The target is a polyketide cyclase/dehydrase/lipid transport protein from Actinomycetes; the chain used here may be a single domain of it.

Target sequence: MRSVVVCGPRGDEDVWDRYVRPARWPEWSPQIRSVDYPAETLAASTSGIVHGPAGLRVEFEVLDVVEQAAVRSWSWSVSAAGLRMHLRHTVEAAGTGTKTGLTVSGFAPAVLGYLPIARLALHRLVS

The binder is an antibody Fv, a heavy-chain and a light-chain variable domain, with each chain numbered sequentially from its first residue.

Starting antibody, both chains: VH: EVQLQQSGAELVKPGASVKLSCTASGFTDKSYRIHWVKQRPEQGLEWIGRISPLFGIIRYDPKFQGKATITADTSSNSAYLQVSSLTSEDTAVYYCARLNIKTNAMDYWGQGTSVTVSS VL: DIQMTQTTSSLSASLGDRVTISCRASQDISKLLNWYQQKPDGTVKLLIYYTSKLQSGVPSRFSGSGSGTDYSLTISNLEQEDVATYFCQQGYNQVVTFGGGTKLEIK

Backbone model:
């Protein structure tokens, strides 16, 4: 299990909106080209597909979405080529900006390889 | 060519258990969720639970917790429903259905398995 | 649990009619609402997913609408093959629930 924390100046309501609207994921996550997902916003127990560069296909299932709390959070399970990860995201206000957290667990080589990419994406998320 | 084939009808005694099967064929998507749905005679559809074998996720309606057990065998593309401590309330048709991960809807249903519990 | 209510349990209409079947959720389900058709022989098919999106192979005379807690299925130009029971189903939370069903008959 590995954790990343990134802070930035973007307001926490917009950061949360960027998280819970999969159509917005390509705006801040450089590895995401598009998302197959039927709803506008994330809901627990729903699933979808992330499409990345070079035909990368990541299947996912949303586990929970907690919006009515001081620290908002959501979590999901992802799989690419049978390699699984579980991710939990947090969002909280930090002054006029945002503090984001990410906890990743699963197959250790996949987790370790993902962390640098995740840190870059989170920096873009909050900028 | 996409099919969910369910096991045949069961006539069972009260107090026994029954294990029903649902075998998928023709699916190109390896990540699938299998849902189990109960329908008593002349009644509506009642969700029992689901399994997502790829992610190791199993969920039940609380009413079936301890009554129903859902398992899967990915090597045979099969899911199973076991119903224990059978009573007359368990007499029903049991459906399996595949949830499409893109649409989040049950787009293919099995033909149903009739279970009759009689003394 | 999210309760799904179909207040009309049985509906009788004539060939060519336009019929509307209602479904109400006990809370906002963010349009995560599907419609299924169960034929008299027990065969179940998906008609509509995510409130209004038509499943492949389903005739365009079927349509869905709604938001929040209130949803409907509309069948225009009713045909004999539409004799069935229609169920709504919410997919918003961990526990899936169906409406009680609306049985459609042709008089």
């Amino acid at each position: 299990m590995r954790s990343v924390v990134v802070c930035g100046p973007r307001g926490d309501e917009d950061v949360w909106d960027r998280y819970v609207r999969p159509a917005r994921w390509p705006e801040w996550s450089p590895q995401i080209r598009s998302v197959d997902y039927p709803a506008e916003t994330l809901a627990a127990s729903t699933s979808g597909i992330v499409h990345g560069p070079a035909g990368l296909r990541v299947e996912f299932e949303v586990l929970d979405v907690v919006e009515q709390a001081a620290v908002r959070s959501w979590s999901w399970s992802v799989s690419a080529a049978g390699l699984r990860m579980h991710l939990r995201h947090t969002v909280e206000a930090a002054g006029t900006g945002t503090k984001t957290g990410l906890t990743v667990s699963g197959f250790a080589p996949a987790v370790l390889g993902y962390l640098p990419i995740a840190r870059l994406a989170l920096h873009r998320l909050v900028s | 060519e996409v099919q969910l084939q369910q096991s045949g009808a069961e006539l069972v005694k009260p107090g026994a258990s029954v294990k029903l099967s649902c075998t998928a064929s023709g699916f190109t998507d390896k990540s699938y969720r299998i849902h189990w749905v109960k329908q008593r005679p002349e009644q509506g559809l009642e969700w029992i639970g689901r399994i997502s074998p790829l992610f190791g996720i199993i969920r039940y309606d609380p009413k079936f917790q301890g009554k129903a057990t859902i398992t899967a065998d990915t090597s045979s593309n099969s899911a199973y429903l076991q119903v224990s401590s059978l009573t007359s309330e368990d007499t029903a048709v049991y459906y399996c259905a595949r949830l499409n991960i893109k649409t989040n809807a049950m787009d293919y249903w099995g033909q149903g398995t009739s279970v009759t519990v009689s003394s | 649990d999210i309760q799904m209510t179909q207040t009309t349990s049985s509906l009788s209409a004539s060939l060519g009619d336009r019929v509307t079947i209602s479904c109400r959720a006990s809370q906002d389900i963010s349009k995560l609402l599907n419609w299924y058709q169960q034929k008299p022989d027990g065969t179940v098919k998906l008609l509509i997913y995510y409130t209004s999106k038509l499943q492949s192979g389903v005739p365009s005379r079927f349509s869905g609408s709604g938001s929040g807690t209130d949803y409907s299925l509309t069948i225009s130009n009713l045909e004999q093959e539409d004799v069935a029971t229609y169920f709504c189903q919410q997919g918003y939370n961990q526990v899936v629930t169906f409406g009680g069903g609306t049985k459609l008959e042709i008089k």

The site on the target combines strands and loops. Its strand residues include D36, S45 to I49, R57, E59 to E61, L63, S77 to S79 and R84, and its loops contribute P38 to T41, A43 and A44. It therefore offers greasy patches, small serines and alanines, and two prominent acids, E59 and E61.

In the starting model, heavy-chain F55 lies across target E59, F60, E61, S77, V78 and S79. Heavy-chain R33 and R50 both form salt bridges with target E61, while heavy-chain I101 sits against S47, I49 and E59. On the light chain, Y50 rests on P38 and A39, and Q94 reaches S45 and the backbone of L63.

Both the structures and the changes in binding described here were computed by a structure prediction model; nothing was measured in a lab. Each mutant was compared with the current lead, meaning the best design up to that point.

## Mutant 1: heavy-chain position 55, F to L

The F to L mutant at heavy-chain position 55 probably binds about as strongly as the starting design, by prediction, so the lead stayed unchanged. This CDR-H2 residue kept its contact with target E61, S77 and V78 but lost E59, F60 and S79. Leucine is still hydrophobic, though smaller than phenylalanine. The thinner contact might have suggested a loss, and the model does not show why none was predicted.

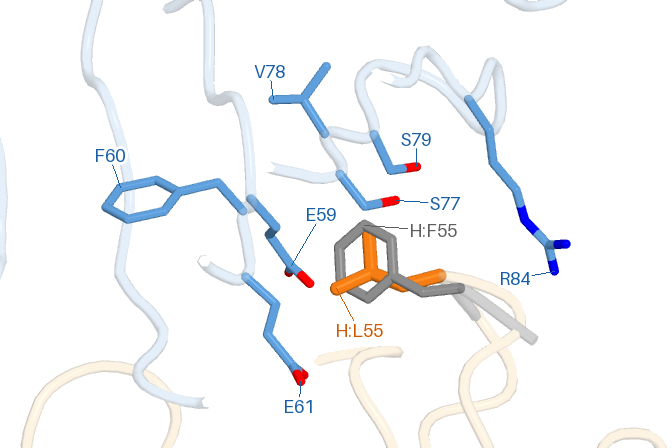
Heavy-chain F to L at position 55, with the old side chain in gray, the new one in orange and target residues, including E59, F60, E61 and V78, in blue. The close-ups each come from a single predicted structure, whose polar contacts are dashed; the text counts only contacts that most of the models share.

## Mutant 2: heavy-chain position 55, F to W

Quick pass on F to W at heavy-chain position 55: it seems to hurt binding, with a large predicted loss, and the lead was kept. The phenylalanine had touched six target residues, from E59 to E61 and from S77 to S79. With tryptophan, the model could not settle on a reliable placement, so there are no new contacts to read. Tryptophan is aromatic too, but bulkier, and the likeliest inference is that this spot has little room for the extra size.

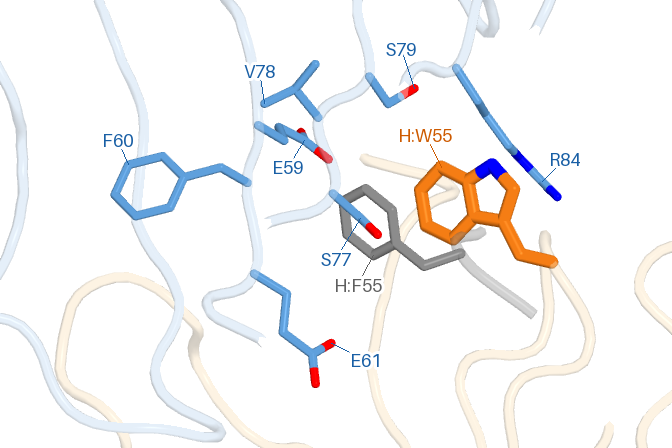
Heavy-chain F to W at position 55, laid onto the earlier design's pose, near target E59, F60, E61, V78 and R84.

## Mutant 3: heavy-chain position 33, R to H

What was modeled in this case is R to H at heavy-chain position 33, and it appears to enhance binding to the target, a plain predicted gain that made this mutant the current lead. The CDR-H1 arginine had bonded to the backbone of target S45 and formed a salt bridge with E61. Histidine instead made hydrogen bonds to S47 and E61. Nearby, heavy-chain L54 gained contact with E59, while I101 lost E59, K102 lost I49 and N104 lost T46. Since heavy-chain R50 already pairs with E61, a second full positive charge may have been dispensable.

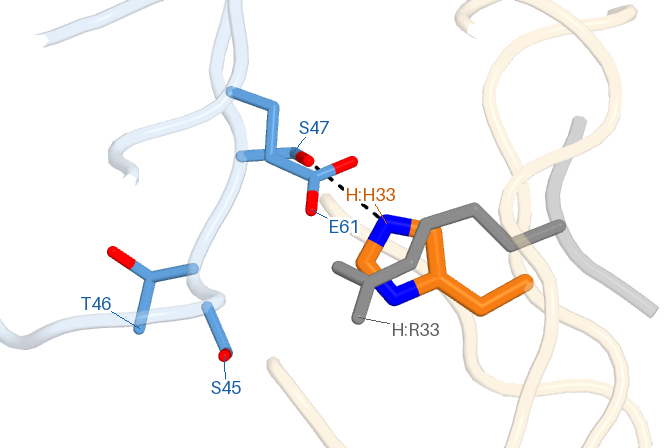
Heavy-chain R to H at position 33, near target S45, T46, S47 and E61.

## Mutant 4: heavy-chain position 33, H to Q, with position 55, F to L

The double mutant, H to Q at heavy-chain position 33 plus F to L at position 55, probably binds less strongly than the current lead, by prediction, and was not carried forward. Glutamine kept the hydrogen bonds to target S47 and E61, and leucine kept all six of the phenylalanine's packing partners. The backbone hydrogen bond to R84 moved from residue 55 to heavy-chain P53, and I101 touched E59 again. These contacts do not explain the loss, and nothing here separates one mutation from the other.

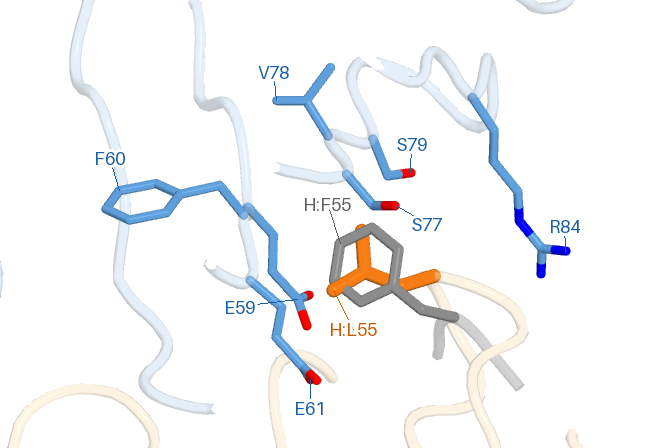
Heavy-chain F to L at position 55 in the double mutant, near target E59, F60, E61, V78 and R84.

## Mutant 5: heavy-chain position 55, F to I

Quick pass on F to I at heavy-chain position 55: it seems to hurt binding, a plain predicted loss, and the lead stayed as it was. Isoleucine held on to target E59, F60, S77, V78 and S79 but gave up E61. Around it, heavy-chain H33 lost its bond to S47 and gained one to E59, S52 let go of E61, and light-chain Q94 lost the backbone of L63. New backbone hydrogen bonds from heavy-chain P53 to R84 and L54 to S79 did not make up for this in the prediction. A smaller side chain without an aromatic ring may simply fill this patch less well.

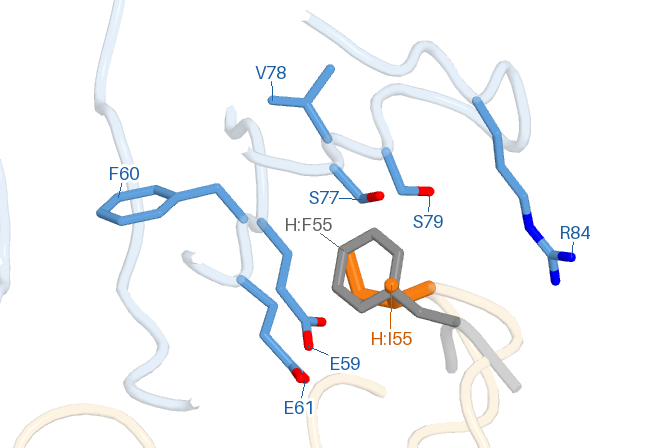
Heavy-chain F to I at position 55, near target E59, F60, E61, V78 and R84.

## Mutant 6: heavy-chain position 57, I to L, with position 59, R to K

What was modeled in this case is I to L at heavy-chain position 57 together with R to K at position 59, and it appears to impair binding to the target, so the current lead was retained. In CDR-H2, I57 had touched target E61 and L63; leucine kept only E61. R59 had made marginal contact with S45 and L63, and lysine made none that lasted. Both changes loosened the hold on L63, which may be part of the predicted loss, but the two mutations cannot be told apart.

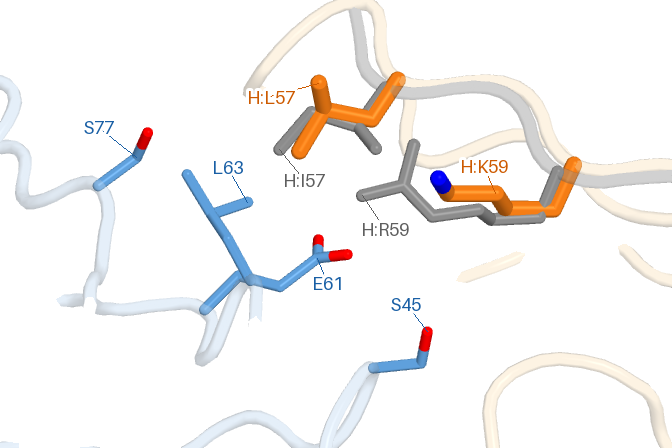
Heavy-chain I to L at position 57 and R to K at position 59, near target S45, E61, L63 and S77.

## Mutant 7: heavy-chain position 55, F to M, with light-chain position 94, Q to L

The double mutant, F to M at heavy-chain position 55 plus Q to L at light-chain position 94, probably binds less strongly, by prediction, and the lead did not change. Methionine lost target E61 but kept the other five packing partners. In CDR-L3, leucine traded the glutamine's bond to the backbone of L63 for packing against S45. Heavy-chain R59 gained a salt bridge with E61, while H33 lost S47, and S52 and I57 both lost E61. Setting a greasy leucine against a polar serine may be a poor match, though the share of each mutation is unknown.

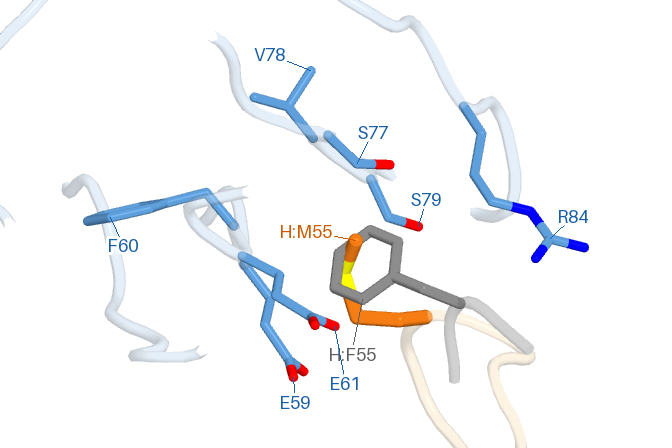
Heavy-chain F to M at position 55, near target E59, F60, E61, V78 and R84.

## Mutant 8: light-chain position 94, Q to T

Quick pass on Q to T at light-chain position 94: it seems to help binding, with a large predicted gain, and this mutant became the current lead. The glutamine had bonded to the backbone of target L63. Threonine gave that up, but both packed against S45 and hydrogen-bonded to it, and heavy-chain R50 gained a bond to the S45 backbone. A likely reason is that a short side chain with a hydroxyl suits a small polar serine.

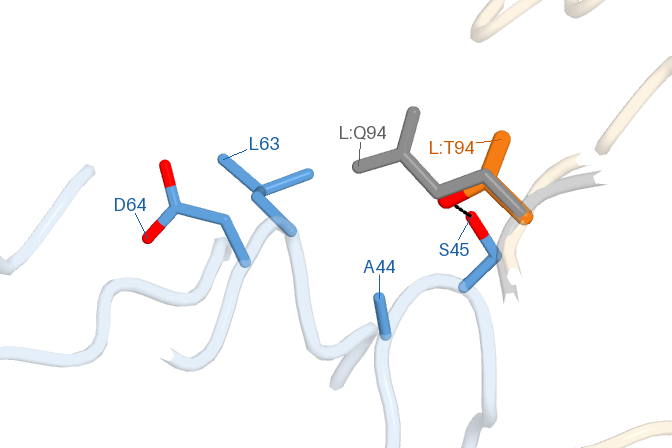
Light-chain Q to T at position 94, near target A44, S45, L63 and D64.

## Mutant 9: heavy-chain position 55, F to Y, with light-chain position 32, L to F

What was modeled in this case is F to Y at heavy-chain position 55 with L to F at light-chain position 32, and it appears to impair binding to the target severely, so the lead was kept. F55 had covered its six usual target residues, and light-chain L32, in CDR-L1, had rested on A39. Neither replacement was placed reliably. Both add size, which may be the trouble, but the pair does not show which one mattered.

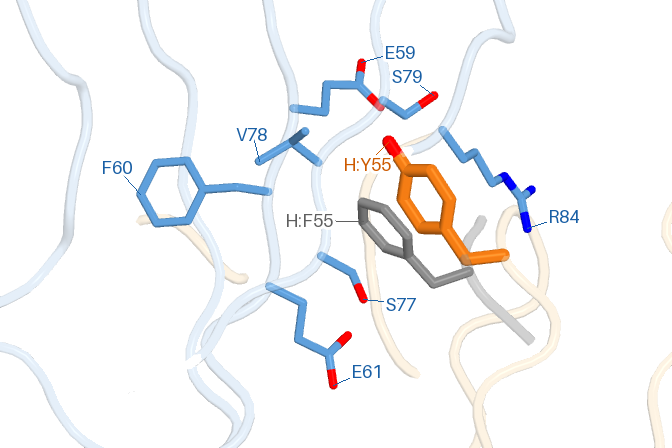
Heavy-chain F to Y at position 55, laid onto the earlier design's pose, near target E59, F60, E61, V78 and R84.

## Mutant 10: heavy-chain position 101, I to Q

The I to Q mutant at heavy-chain position 101 probably binds much less strongly, by prediction, and was set aside. In CDR-H3, isoleucine had packed against target S47, G48 and I49. The model gave no trustworthy position for glutamine. The likely cause is polarity: an amide replaced a greasy side chain next to I49.

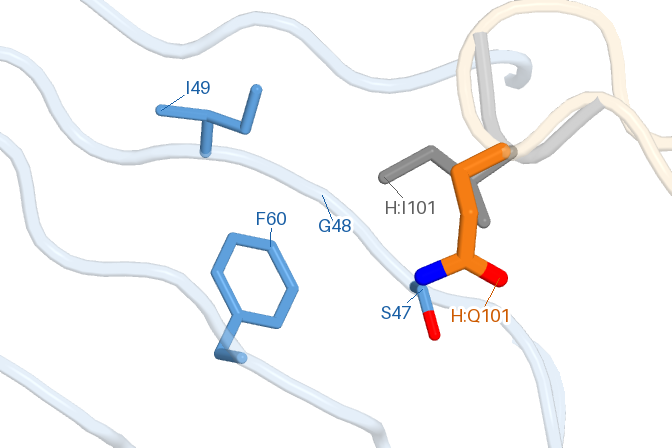
Heavy-chain I to Q at position 101, laid onto the earlier design's pose, near target S47, G48, I49 and F60.

## Mutant 11: heavy-chain position 33, H to R, with light-chain position 51, T to A

Quick pass on H to R at heavy-chain position 33 with T to A at light-chain position 51: it seems to hurt binding, by a large predicted margin, and the lead stood. Arginine regained the bond to the S45 backbone and the salt bridge with target E61, but H33's bond to S47 was gone. Heavy-chain R50 also lost the S45 backbone, and light-chain T94 no longer packed on S45. Light-chain residue 51 had no lasting target contact before or after. Arginine may have disturbed the arrangement around S45, although the pairing leaves this unproven.

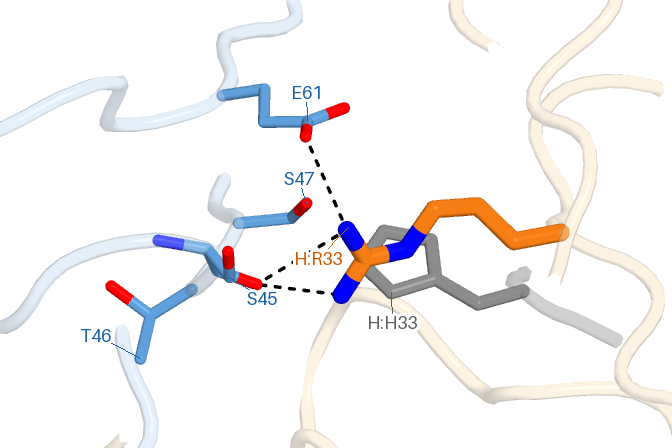
Heavy-chain H to R at position 33, near target S45, T46, S47 and E61.

## Mutant 12: light-chain position 50, Y to V, with position 92, Y to L

What was modeled in this case is Y to V at light-chain position 50 with Y to L at position 92, and it appears to impair binding to the target, so the current lead stayed. In CDR-L2, Y50 had packed on target A39 and bonded to the backbone of E40; valine did neither. At position 92, tyrosine and leucine alike made only marginal contact with A43 and A44. The lost tyrosine contacts at position 50 are the more visible change, but the two mutations were not tested apart.

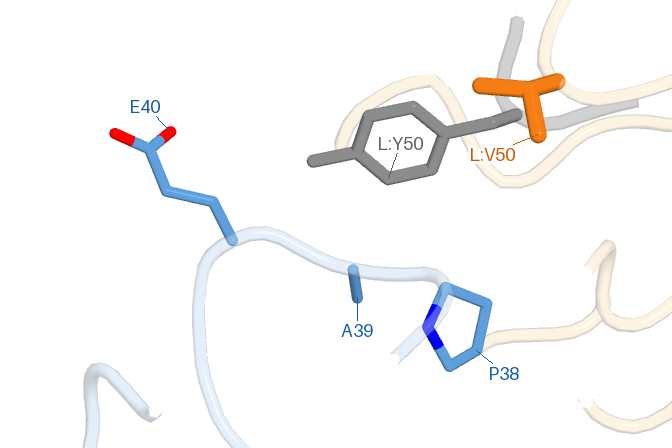
Light-chain Y to V at position 50, near target P38, A39 and E40.

## Mutant 13: heavy-chain position 54, L to V, with position 57, I to V

The double mutant, L to V at heavy-chain position 54 plus I to V at position 57, probably binds much less strongly, by prediction, and was not kept. L54 had packed on target E59, with its backbone bonded to R84, and I57 had packed on E61. Neither valine received a dependable placement. Both mutations shorten a hydrophobic side chain, so lost reach is a reasonable guess, shared between them.

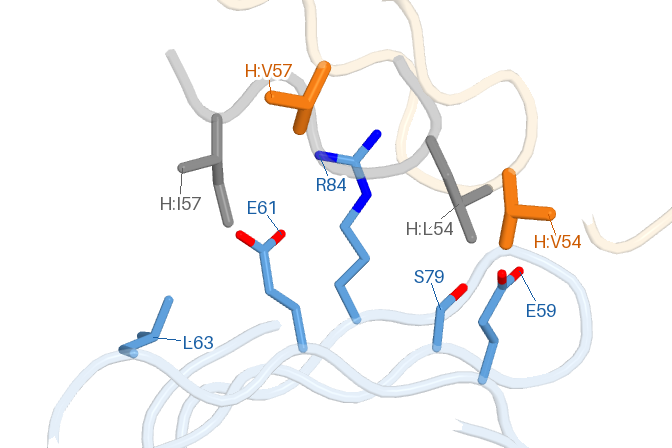
Heavy-chain L to V at position 54 and I to V at position 57, near target E59, E61, L63, S79 and R84.

## Mutant 14: heavy-chain position 55, F to L, in the newer lead

Quick pass on F to L at heavy-chain position 55, now in the newer lead: it seems to hurt binding, with a large predicted loss, and the lead was unchanged. Leucine still touched all six target residues that phenylalanine had. The differences lay around it: heavy-chain H33 lost S47, R50 lost the S45 backbone and S52 lost E61, while D29 gained a salt bridge with R57. The same mutation had looked neutral in the starting design, so its predicted cost seems to depend on the surrounding interface.

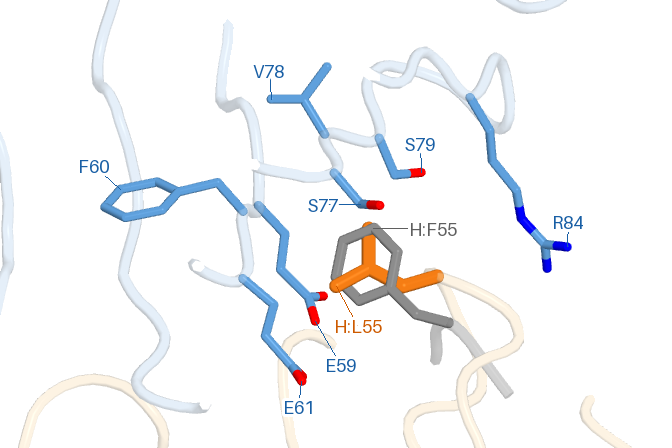
Heavy-chain F to L at position 55 in the newer lead, near target E59, F60, E61, V78 and R84.

## Mutant 15: heavy-chain position 31, S to Y, with position 102, K to F

What was modeled in this case is S to Y at heavy-chain position 31 with K to F at position 102, and it appears to enhance binding to the target, a plain predicted gain that made it the current lead. In CDR-H1, S31 had only a hydrogen bond to E59; tyrosine bonded to both E59 and R57 and packed on I49 and E59. In CDR-H3, the lysine's marginal contacts gave way to phenylalanine packing on D36 and I49. Heavy-chain K30 also gained a salt bridge with E59, though R50 lost the S45 backbone. Two larger aromatic side chains probably cover more of the surface around I49, but the credit cannot be divided.

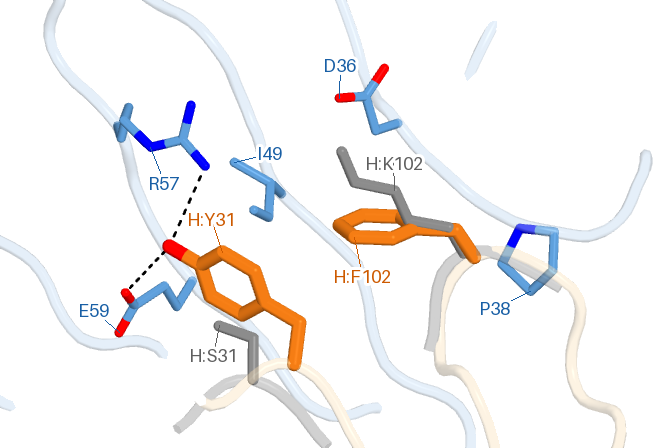
Heavy-chain S to Y at position 31 and K to F at position 102, near target D36, P38, I49, R57 and E59.

## Mutant 16: heavy-chain position 103, T to F

The T to F mutant at heavy-chain position 103 probably binds about as strongly as the current lead, by prediction, and did not replace it. Threonine had grazed target P38, and phenylalanine did no more. The added bulk found no new partner, which fits the flat result.

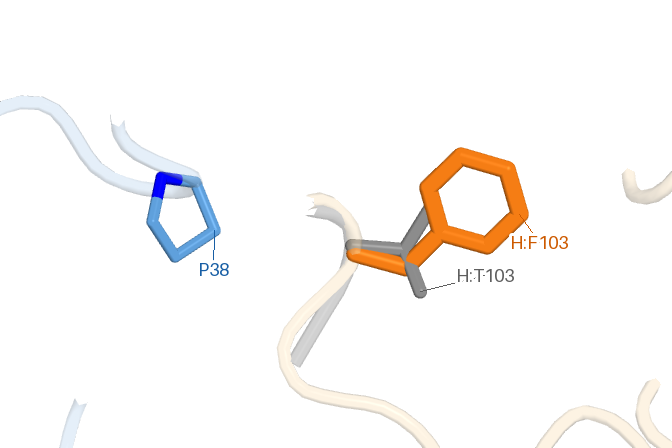
Heavy-chain T to F at position 103, near target P38.

## Mutant 17: light-chain position 93, N to M

Quick pass on N to M at light-chain position 93: it seems binding-neutral, by prediction, and the lead was kept. Asparagine had made only a marginal contact with target A44, and methionine made no steady one. Little was there to lose.

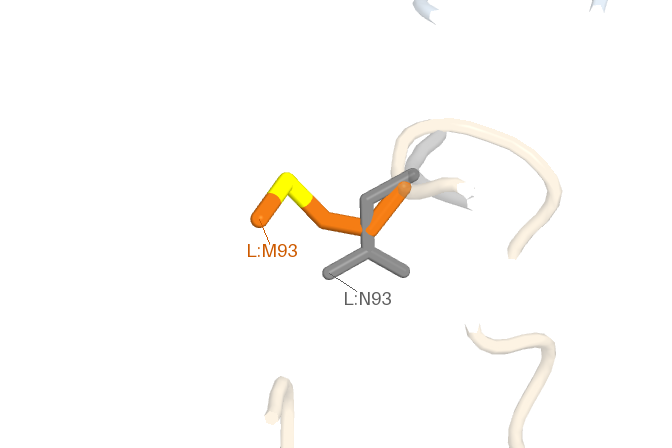
Light-chain N to M at position 93, with no target residue close enough to be drawn.

## The final design

The best design was the mutant that added Y31 and F102 to the heavy chain, on top of heavy-chain H33 and light-chain T94. It is predicted to bind far better than the starting antibody, and its interface was modeled with confidence.

Final antibody, both chains: VH: EVQLQQSGAELVKPGASVKLSCTASGFTDKYYHIHWVKQRPEQGLEWIGRISPLFGIIRYDPKFQGKATITADTSSNSAYLQVSSLTSEDTAVYYCARLNIFTNAMDYWGQGTSVTVSS VL: DIQMTQTTSSLSASLGDRVTISCRASQDISKLLNWYQQKPDGTVKLLIYYTSKLQSGVPSRFSGSGSGTDYSLTISNLEQEDVATYFCQQGYNTVVTFGGGTKLEIK

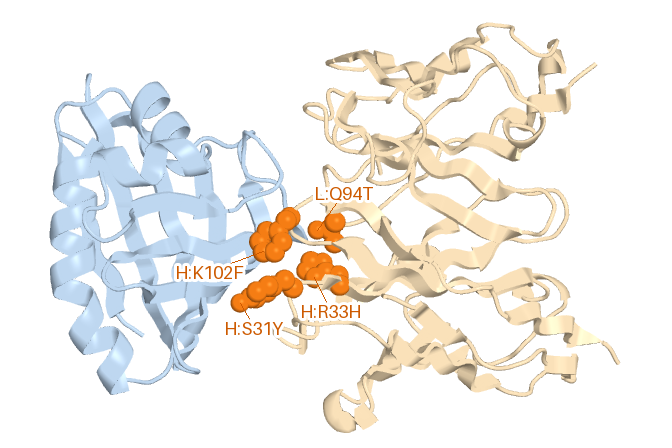
The whole final complex, with the target in pale blue, the binder in pale orange and the side chains that differ from the start as orange spheres.

## What this target wants from a binder

The predictions favor phenylalanine at heavy-chain position 55, spread over the target's E59 to E61 and S77 to S79. Tryptophan and isoleucine each looked worse there, leucine ranged from neutral to much worse depending on the background, and methionine and tyrosine fared badly only in pairs. Nearby, leucine at 54 and isoleucine at 57 are best left alone, though both were tested only in combinations.

Heavy-chain position 101 favors a hydrophobic side chain against S47 to I49, not a polar one. Position 33 favors histidine over arginine near S47 and E61, with R50 supplying the positive charge for E61. Aromatic residues at 31 and 102 are favored as a pair around I49, E59 and D36.

On the light chain, the predictions favor a small hydroxyl side chain at position 94 to meet S45, and probably tyrosine at position 50 beside A39 and E40. Heavy-chain 103 and light-chain 93 sit at the edge, where the changes tried made little difference. The things to avoid are oversized side chains at 55, polarity at 101, and trading away well-packed residues for a single extra salt bridge.